The starting design is a 93-residue minibinder that sits against an XRE family transcriptional regulator from Comamonadaceae, mainly through the binder's third and fourth helices.

Target sequence: MPSSTLMNGPQQEPLQPAAVVIADLSGLGAQIRAMRKAQQLRIDDTAALCGVSLDLLSRLENGKGGVGSDKLLAVLDGLGLAMVIAPKQDALMARLPRA

Starting binder: MEVRFRGYRLAPAATVREVSRGVEAMLEKMGLEEMLRAFRRLASGPSDEASIVRRTRAFLREFRESEEASLAWQIGNNYLKLALEEARRRARQ

Backbone model:
Amino acid sequence: MPSSTLMNGPQQEPLQPAAVVIADLSGLGAQIRAMRKAQQLRIDDTAALCGVSLDLLSRLENGKGGVGSDKLLAVLDGLGLAMVIAPKQDALMARLPRA
Amino acid sequence: MEVRFRGYRLAPAATVREVSRGVEAMLEKMGLEEMLRAFRRLASGPSDEASIVRRTRAFLREFRESEEASLAWQIGNNYLKLALEEARRRARQ
Repeated sequence: MPSSTLMNGPQQEPLQPAAVVIADLSGLGAQIRAMRKAQQLRIDDTAALCGVSLDLLSRLENGKGGVGSDKLLAVLDGLGLAMVIAPKQDALMARLPRA
Repeated sequence: MEVRFRGYRLAPAATVREVSRGVEAMLEKMGLEEMLRAFRRLASGPSDEASIVRRTRAFLREFRESEEASLAWQIGNNYLKLALEEARRRARQ
């Protein structure tokens, strides 16, 4: 069975995660928590990796306010996430999933 | 956690030694010499938790804008998880 050839089709290339539309802090926090948990990281280890306090990361994951934008970007960077800014109409036309 | 990048795969490892061997072999096969050197520096440093975190963060930041940034994140996160687990296991003894 030539299974190696079947595995080299388009489905074998790394799938790029789709961007997620974020409308509020609750959705943002859920996405950050989901990424951390997908990587099987403890929240305290993640905070240390991102260079932020544990309290700050916890507040962010739970959708609380009071997190500075520089700290938010540090968390996104530490988890391998990017922020993409687009007009809402472009995001709706692309039919991106919502958080 | 399995590492996947551009058709290359590395199966999940149970120990730091195992993941390090696999990562080095994969990076060498891919010809990613700069990342291989950086990973060797990461893997050869002190084994206390603070050093592990600091060095992993530096590794990830070194490649944050490269075309291989996704690979660096996968490698760094796998290393971090296993290295911290081992450090904590030793501290409980």

On binder helix 3, V53 rests on target A48, while T56, R57 and L60 gather around target L49, joined by L80 from helix 4. Binder R61 and R64 form salt bridges with target D77. Along helix 4, W73 meets target G78 to G80, N77 and K81 hydrogen-bond to target Q39 and Q40 respectively, and L84 and R88 reach target D45. Binder M1 also touches target Q39.

All structures are computed, and each outcome comes from comparing predicted interfaces rather than from measurement. Every swap is made in the incumbent, the best binder so far.

## Design 1: R57→Y

R57→Y replaces a helix 3 arginine that lies against target L49. Taken alone, this variant may well bind far less tightly than the incumbent, according to the prediction. No reliable bound arrangement emerges, perhaps because a rigid ring fits poorly where a flexible side chain lay.

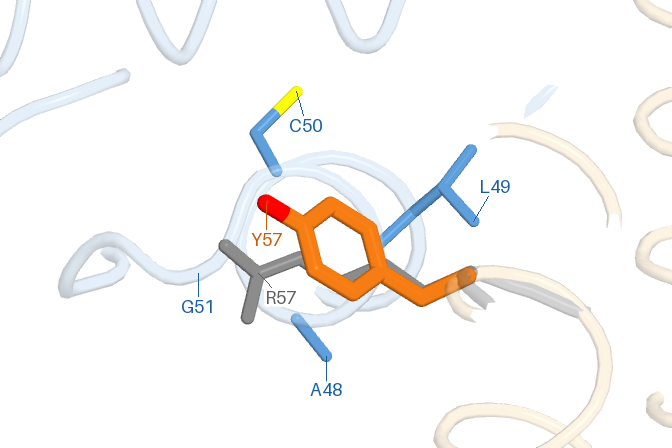
R57→Y overlaid on the earlier pose near target A48 to G51, with the old side chain gray, the new one orange and target residues blue. In every panel, a dashed line is a polar contact in that particular model; some don't hold up in repeat predictions, and the text doesn't count them.

## Design 2: L32→D

L32→D alters a loop residue with no lasting target contact. The variant is expected to bind less tightly than the incumbent. The aspartate makes no stable contact either, but the binder shifts and its M1 leaves target Q39. Exchanging a hydrophobic group for a charge may disturb the binder's own packing.

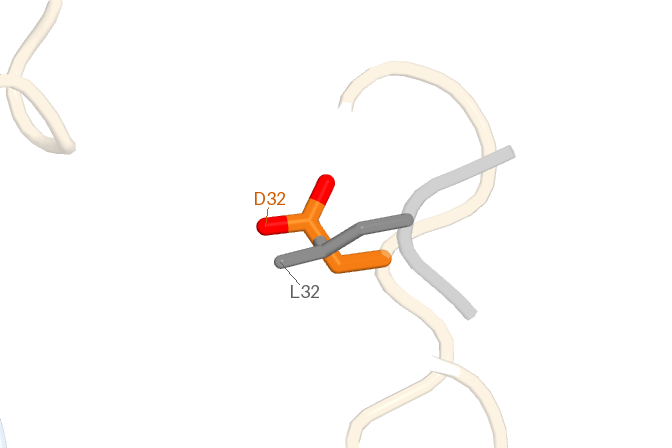
L32→D, with no target residue near enough to draw.

## Design 3: V53→S/K81→E

Before these swaps, V53 touches target A48 and K81 hydrogen-bonds to target Q40. The prediction for V53→S/K81→E: likely a much poorer binder than the incumbent. Its placement on the target becomes uncertain. Lost hydrophobic contact or the charge reversal could be responsible.

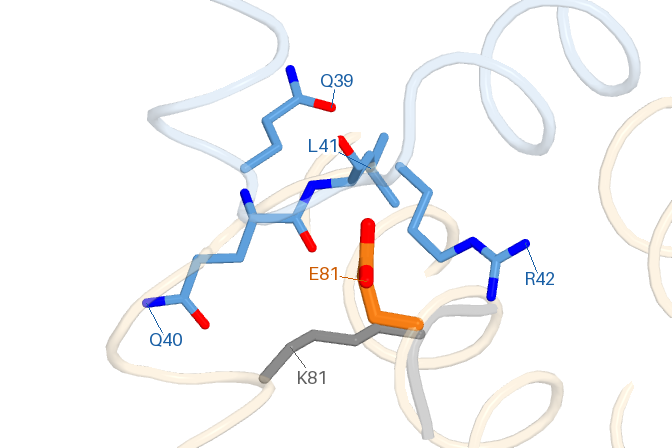
K81→E overlaid on the earlier pose, beside target Q39 to R42.

## Design 4: W73→H

W73, on helix 4, hydrogen-bonds to the backbone of target G78 and lies against L79 and G80. The W73→H change seems to help predicted binding, and this design becomes the incumbent. Histidine bonds to the backbone of target D77 and touches G78 and G80. The binder shifts, its N77 settling against target Q39 and L41 while its M1 leaves Q39. The smaller ring may let helix 4 sit more snugly.

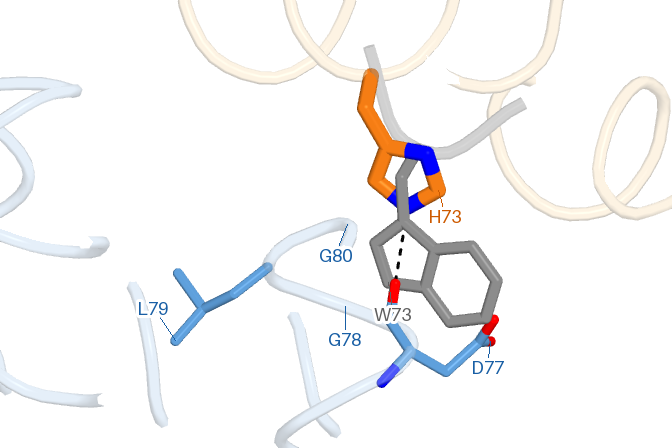
W73→H beside target D77, G78, L79 and G80.

## Design 5: H73→N/K81→T

H73 contacts target D77, G78 and G80, and K81 both touches and hydrogen-bonds to target Q40. As modelled, the H73→N/K81→T variant may well bind far less tightly than the incumbent. It finds no dependable position. The shorter side chains may fail to reach their partners, though their effects cannot be separated.

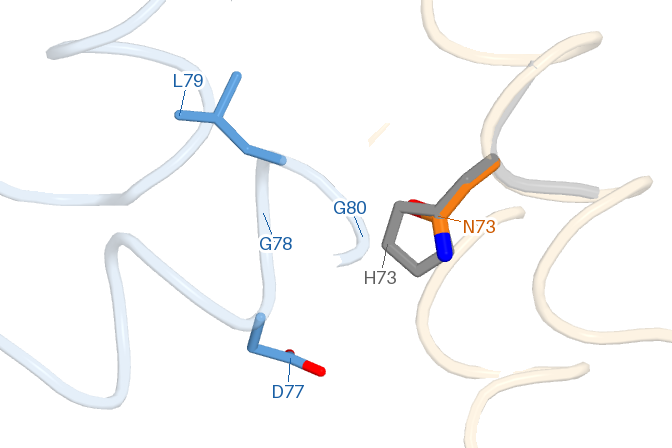
H73→N overlaid on the earlier pose, near target D77 to G80.

## Design 6: L60→G/L84→A

These swaps trim two leucines, L60 against target L49 and L84 against target D45. The variant should, by prediction, bind less tightly than the incumbent. Glycine keeps no stable contact and alanine only grazes D45. In the shifted complex, binder K81 loses its hydrogen bond, binder E49 nears the like-charged target D45, and binder R88 meets target R42. Reduced packing is a plausible cause, and glycine may also loosen helix 3.

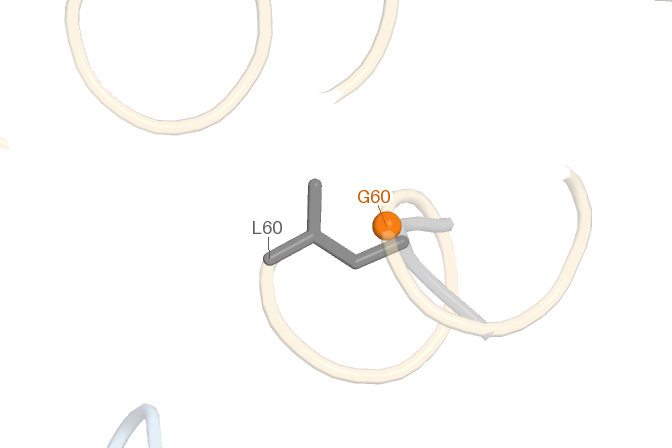
L60→G, with the old binder overlaid on the new pose and no target residue in range.

## Design 7: Q74→D

Q74 lies on helix 4 without a consistent target partner. With Q74→D, the computed result is likely a poorer binder than the incumbent. The aspartate also lacks a partner, while a shift lets binder H73 touch target L79 and hydrogen-bond to the backbone of G80. These gains do not explain the decline.

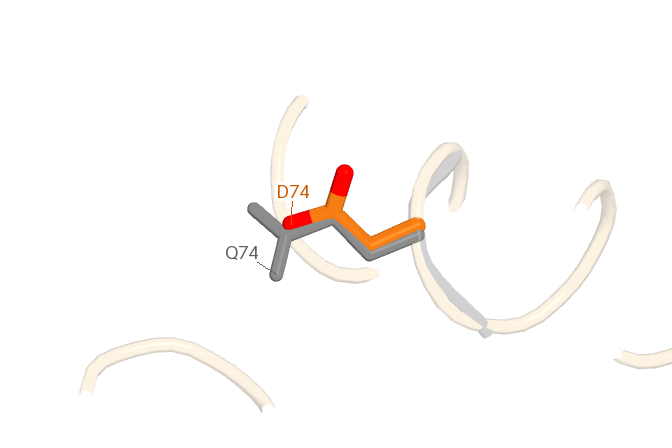
Q74→D, with the old binder overlaid on the new pose and no target residue nearby.

## Design 8: A14→P

A14 is a loop residue with no regular target contact. The A14→P change seems to do little to predicted binding and is not kept. The binder moves, but proline gains no contact, and the loop apparently tolerates its rigidity.

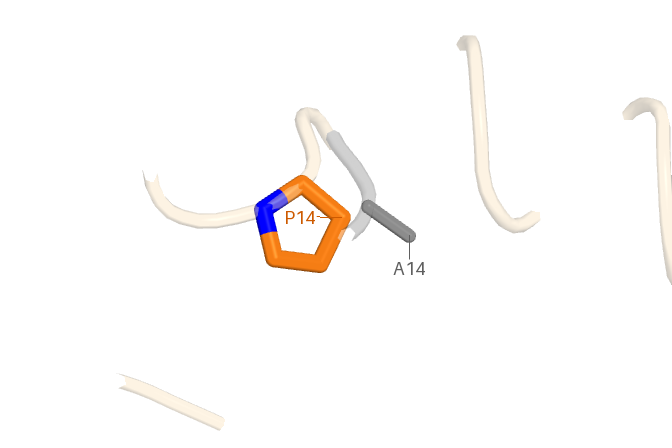
A14→P, with no target residue close enough to show.

## Design 9: R57→Y/S70→T

In the incumbent, R57 lies against target L49 and hydrogen-bonds to its backbone, while S70 on helix 4 has no stable partner. The R57→Y/S70→T variant may well bind less tightly, as modelled. Tyrosine only brushes L49, and threonine stays unengaged. The shifted binder gains contacts from M1 to target Q39 and from H73 to target L79 and G80, but loses the K81 hydrogen bond. Together with design 1, this suggests tyrosine is the liability.

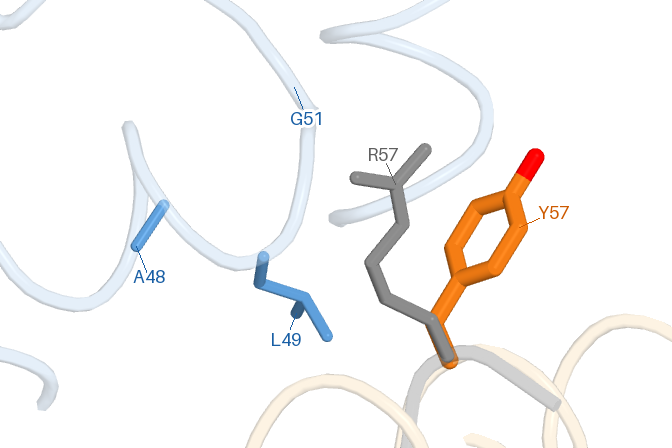
R57→Y near target A48, L49 and G51.

## Design 10: R57→V/R88→I

R57 holds target L49, and R88 forms a salt bridge with target D45 near the like-charged R42. The R57→V/R88→I variant is expected to bind far less tightly than the incumbent. No trustworthy complex results. Neither hydrophobic replacement can supply arginine's polar bonds, which may account for the loss.

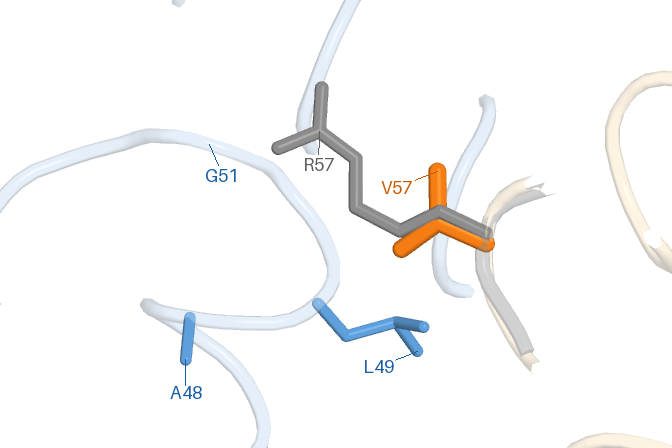
R57→V overlaid on the earlier pose, near target A48, L49 and G51.

## Design 11: L60→V/R88→D

L60 touches target L49, and R88 pairs with target D45. The prediction for L60→V/R88→D: likely a far poorer binder than the incumbent. The bound arrangement is unresolved. Aspartate could repel D45, and valine could fall short of L49.

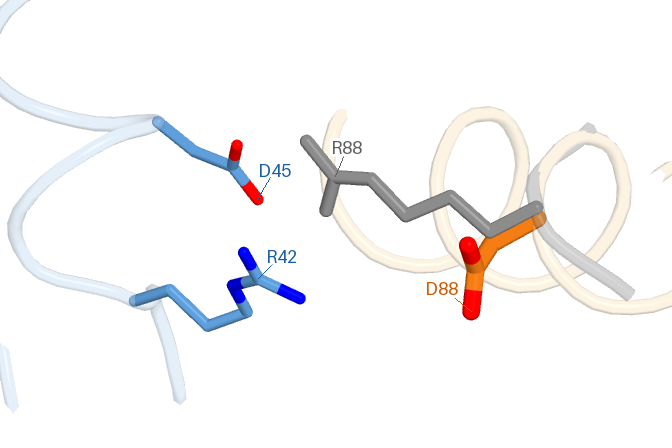
R88→D overlaid on the earlier pose, beside target R42 and D45.

## Design 12: N77→K/R88→H

Binder N77 touches target Q39 and L41 and hydrogen-bonds to Q39 and the G78 backbone, while binder R88 pairs with target D45. The N77→K/R88→H change seems to hurt predicted binding severely. The binder cannot be placed with confidence. Lysine may be ill suited beside target L41, and a mostly neutral histidine probably forfeits the salt bridge.

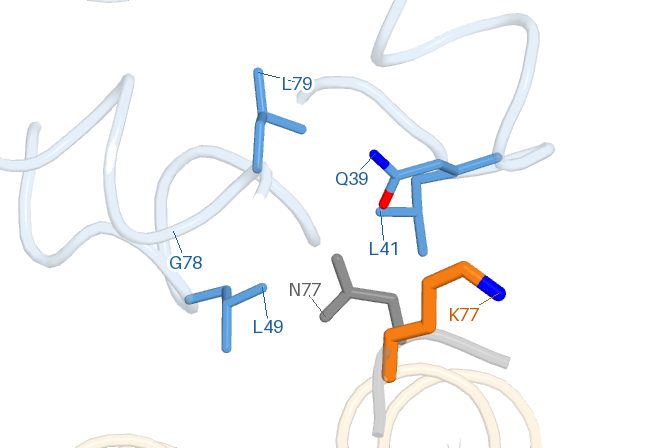
N77→K among target Q39, L41, L49, G78 and L79.

## Design 13: N77→F/L80→F

Both swaps lie on helix 4, where N77 contacts target Q39, L41 and G78, and L80 touches target L49. In the prediction, the N77→F/L80→F variant may well bind more tightly than the incumbent, and it takes over that role. Binder F77 nestles among target Q39, L41, L49 and L79, and binder F80 spans target D45 and L49. A shift returns binder M1 to target Q39. Covering the target's leucines probably outweighs the lost hydrogen bonds, although neither ring can be credited alone.

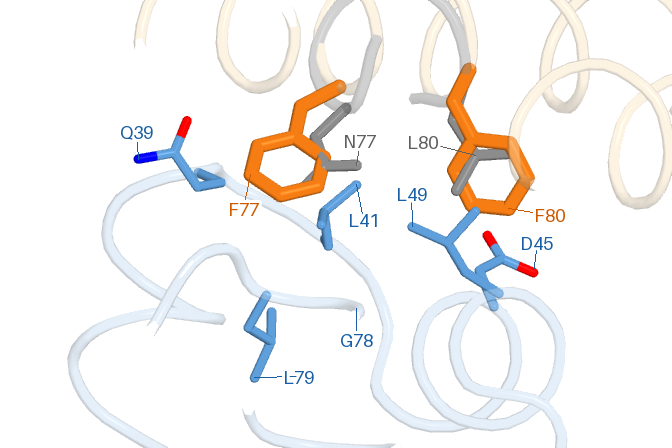
N77→F/L80→F against target Q39, L41, D45, L49, G78 and L79.

## Design 14: V19→H/K29→E

V19 and K29 belong to helix 1, and neither engages the target steadily. The V19→H/K29→E variant should, as computed, bind about as well as the incumbent, which stays. Binder E29 touches target L6, a contact that apparently adds little.

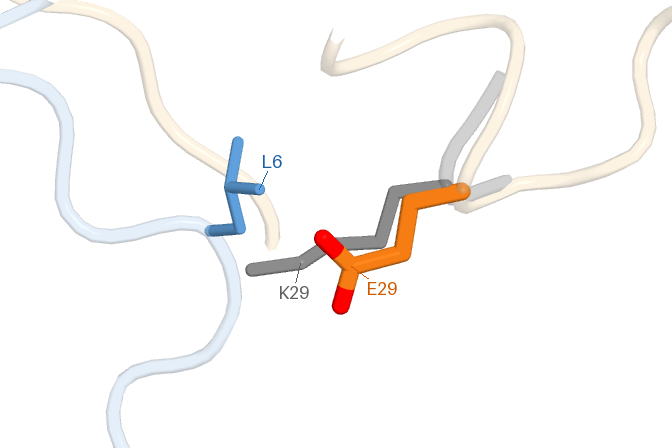
K29→E near target L6, with the old binder overlaid on the new pose.

## Design 15: K81→N/L84→N

K81 now rests against target Q40, and L84 against target D45. With K81→N/L84→N, the modelled result is likely a much poorer binder than the incumbent. Binder N81 hydrogen-bonds to the backbones of target Q39 and Q40, but N84 scarcely reaches target D45, and M1 loses its contact as the binder shifts. The new bonds appear not to compensate for lost packing.

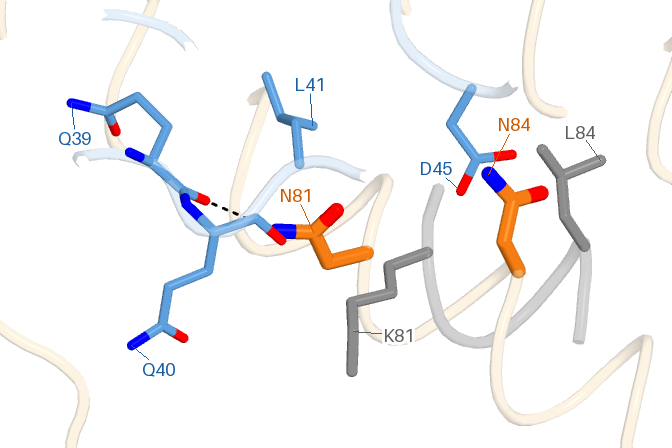
K81→N/L84→N beside target Q39, Q40, L41 and D45.

## Design 16: L84→A

L84→A shortens the helix 4 leucine that lies on target D45. The change seems to hurt predicted binding greatly. Alanine hardly meets D45, and binder L60 and K81 lose contact with target L49 and Q40, though H73 gains contacts at target L79 and G80. This single swap suggests that leucine's bulk supports the wider interface, which may also bear on designs 6 and 15.

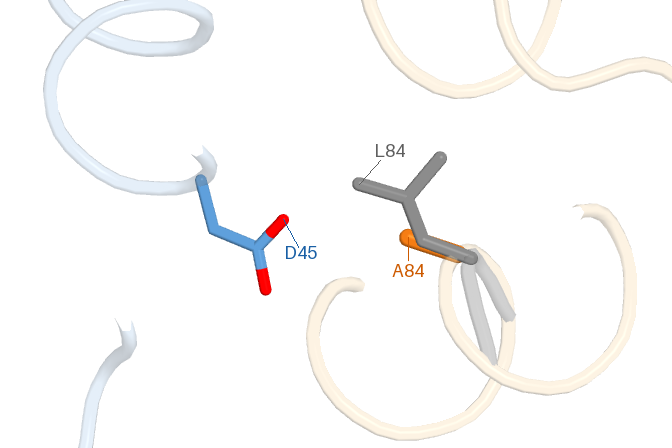
L84→A beside target D45, with the old binder overlaid on the new pose.

## Design 17: K29→E

K29, on helix 1, has no lasting target partner. Taken alone, the K29→E variant may well match the incumbent in predicted binding, and it is not kept. Glutamate makes no stable contact here, while binder H73 gains a hydrogen bond to the target G80 backbone. The sign of this charge appears unimportant.

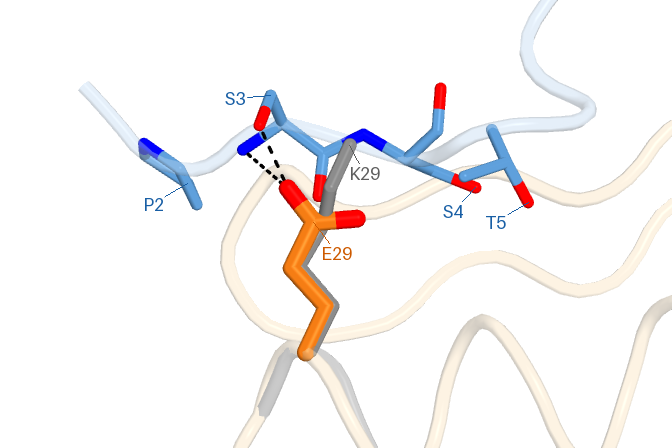
K29→E near target P2 to T5, with the old binder overlaid on the new pose.

## Design 18: V19→H

V19, also on helix 1, has no consistent target contact. The V19→H variant is expected to bind about as well as the incumbent, which remains in place. Histidine likewise stays unengaged, probably explaining the neutral result.

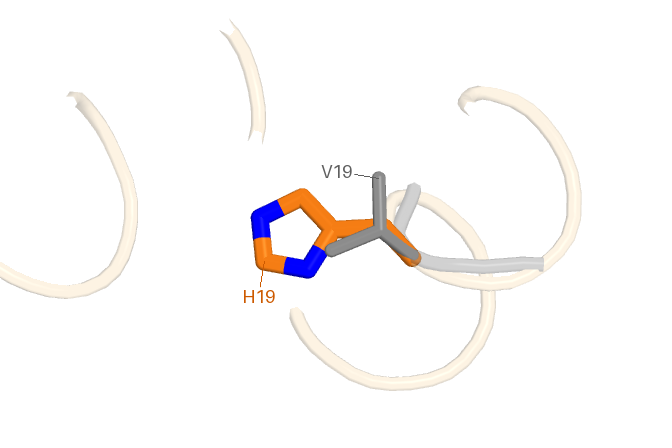
V19→H, with the old binder overlaid on the new pose and no target residue in range.

## The best design and what the target wants

Design 13 is the best overall, carrying W73→H/N77→F/L80→F. It is predicted to bind far better than the starting design, with a confidently modelled interface.

Final binder: MEVRFRGYRLAPAATVREVSRGVEAMLEKMGLEEMLRAFRRLASGPSDEASIVRRTRAFLREFRESEEASLAHQIGFNYFKLALEEARRRARQ

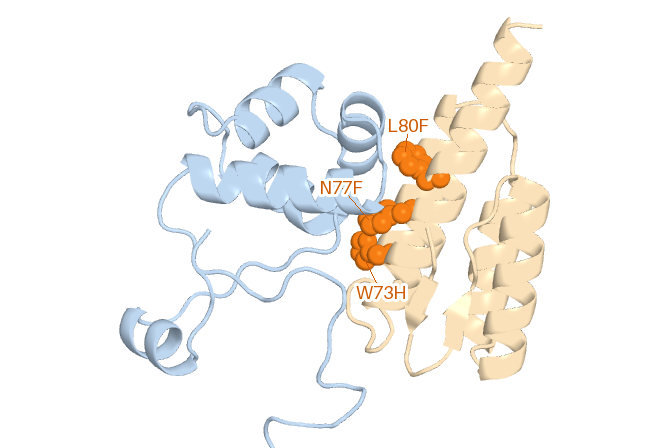
The final complex, with the target pale blue, the binder pale orange and the side chains changed by W73→H/N77→F/L80→F as orange spheres.

The predictions favor hydrophobic cover over target L49 and nearby L41 and L79. Phenylalanines at binder positions 77 and 80, tested only together, supply it from helix 4, while V53, T56, R57 and L60 line target A48 and L49 from helix 3. Histidine is preferred to tryptophan at binder position 73, arginine to tyrosine at 57, and leucine to alanine at 84. The predictions also favor keeping binder K81 against target Q40 and binder R88 paired with target D45, although that evidence, like the evidence for V53 and L60, comes only from combined swaps.

They disfavor trimming the interface leucines, replacing R57 or R88, and placing aspartate at binder positions 32 or 74, even though those two make no steady contact. The swaps tried at binder positions 14, 19 and 29 are tolerated but bring no predicted gain.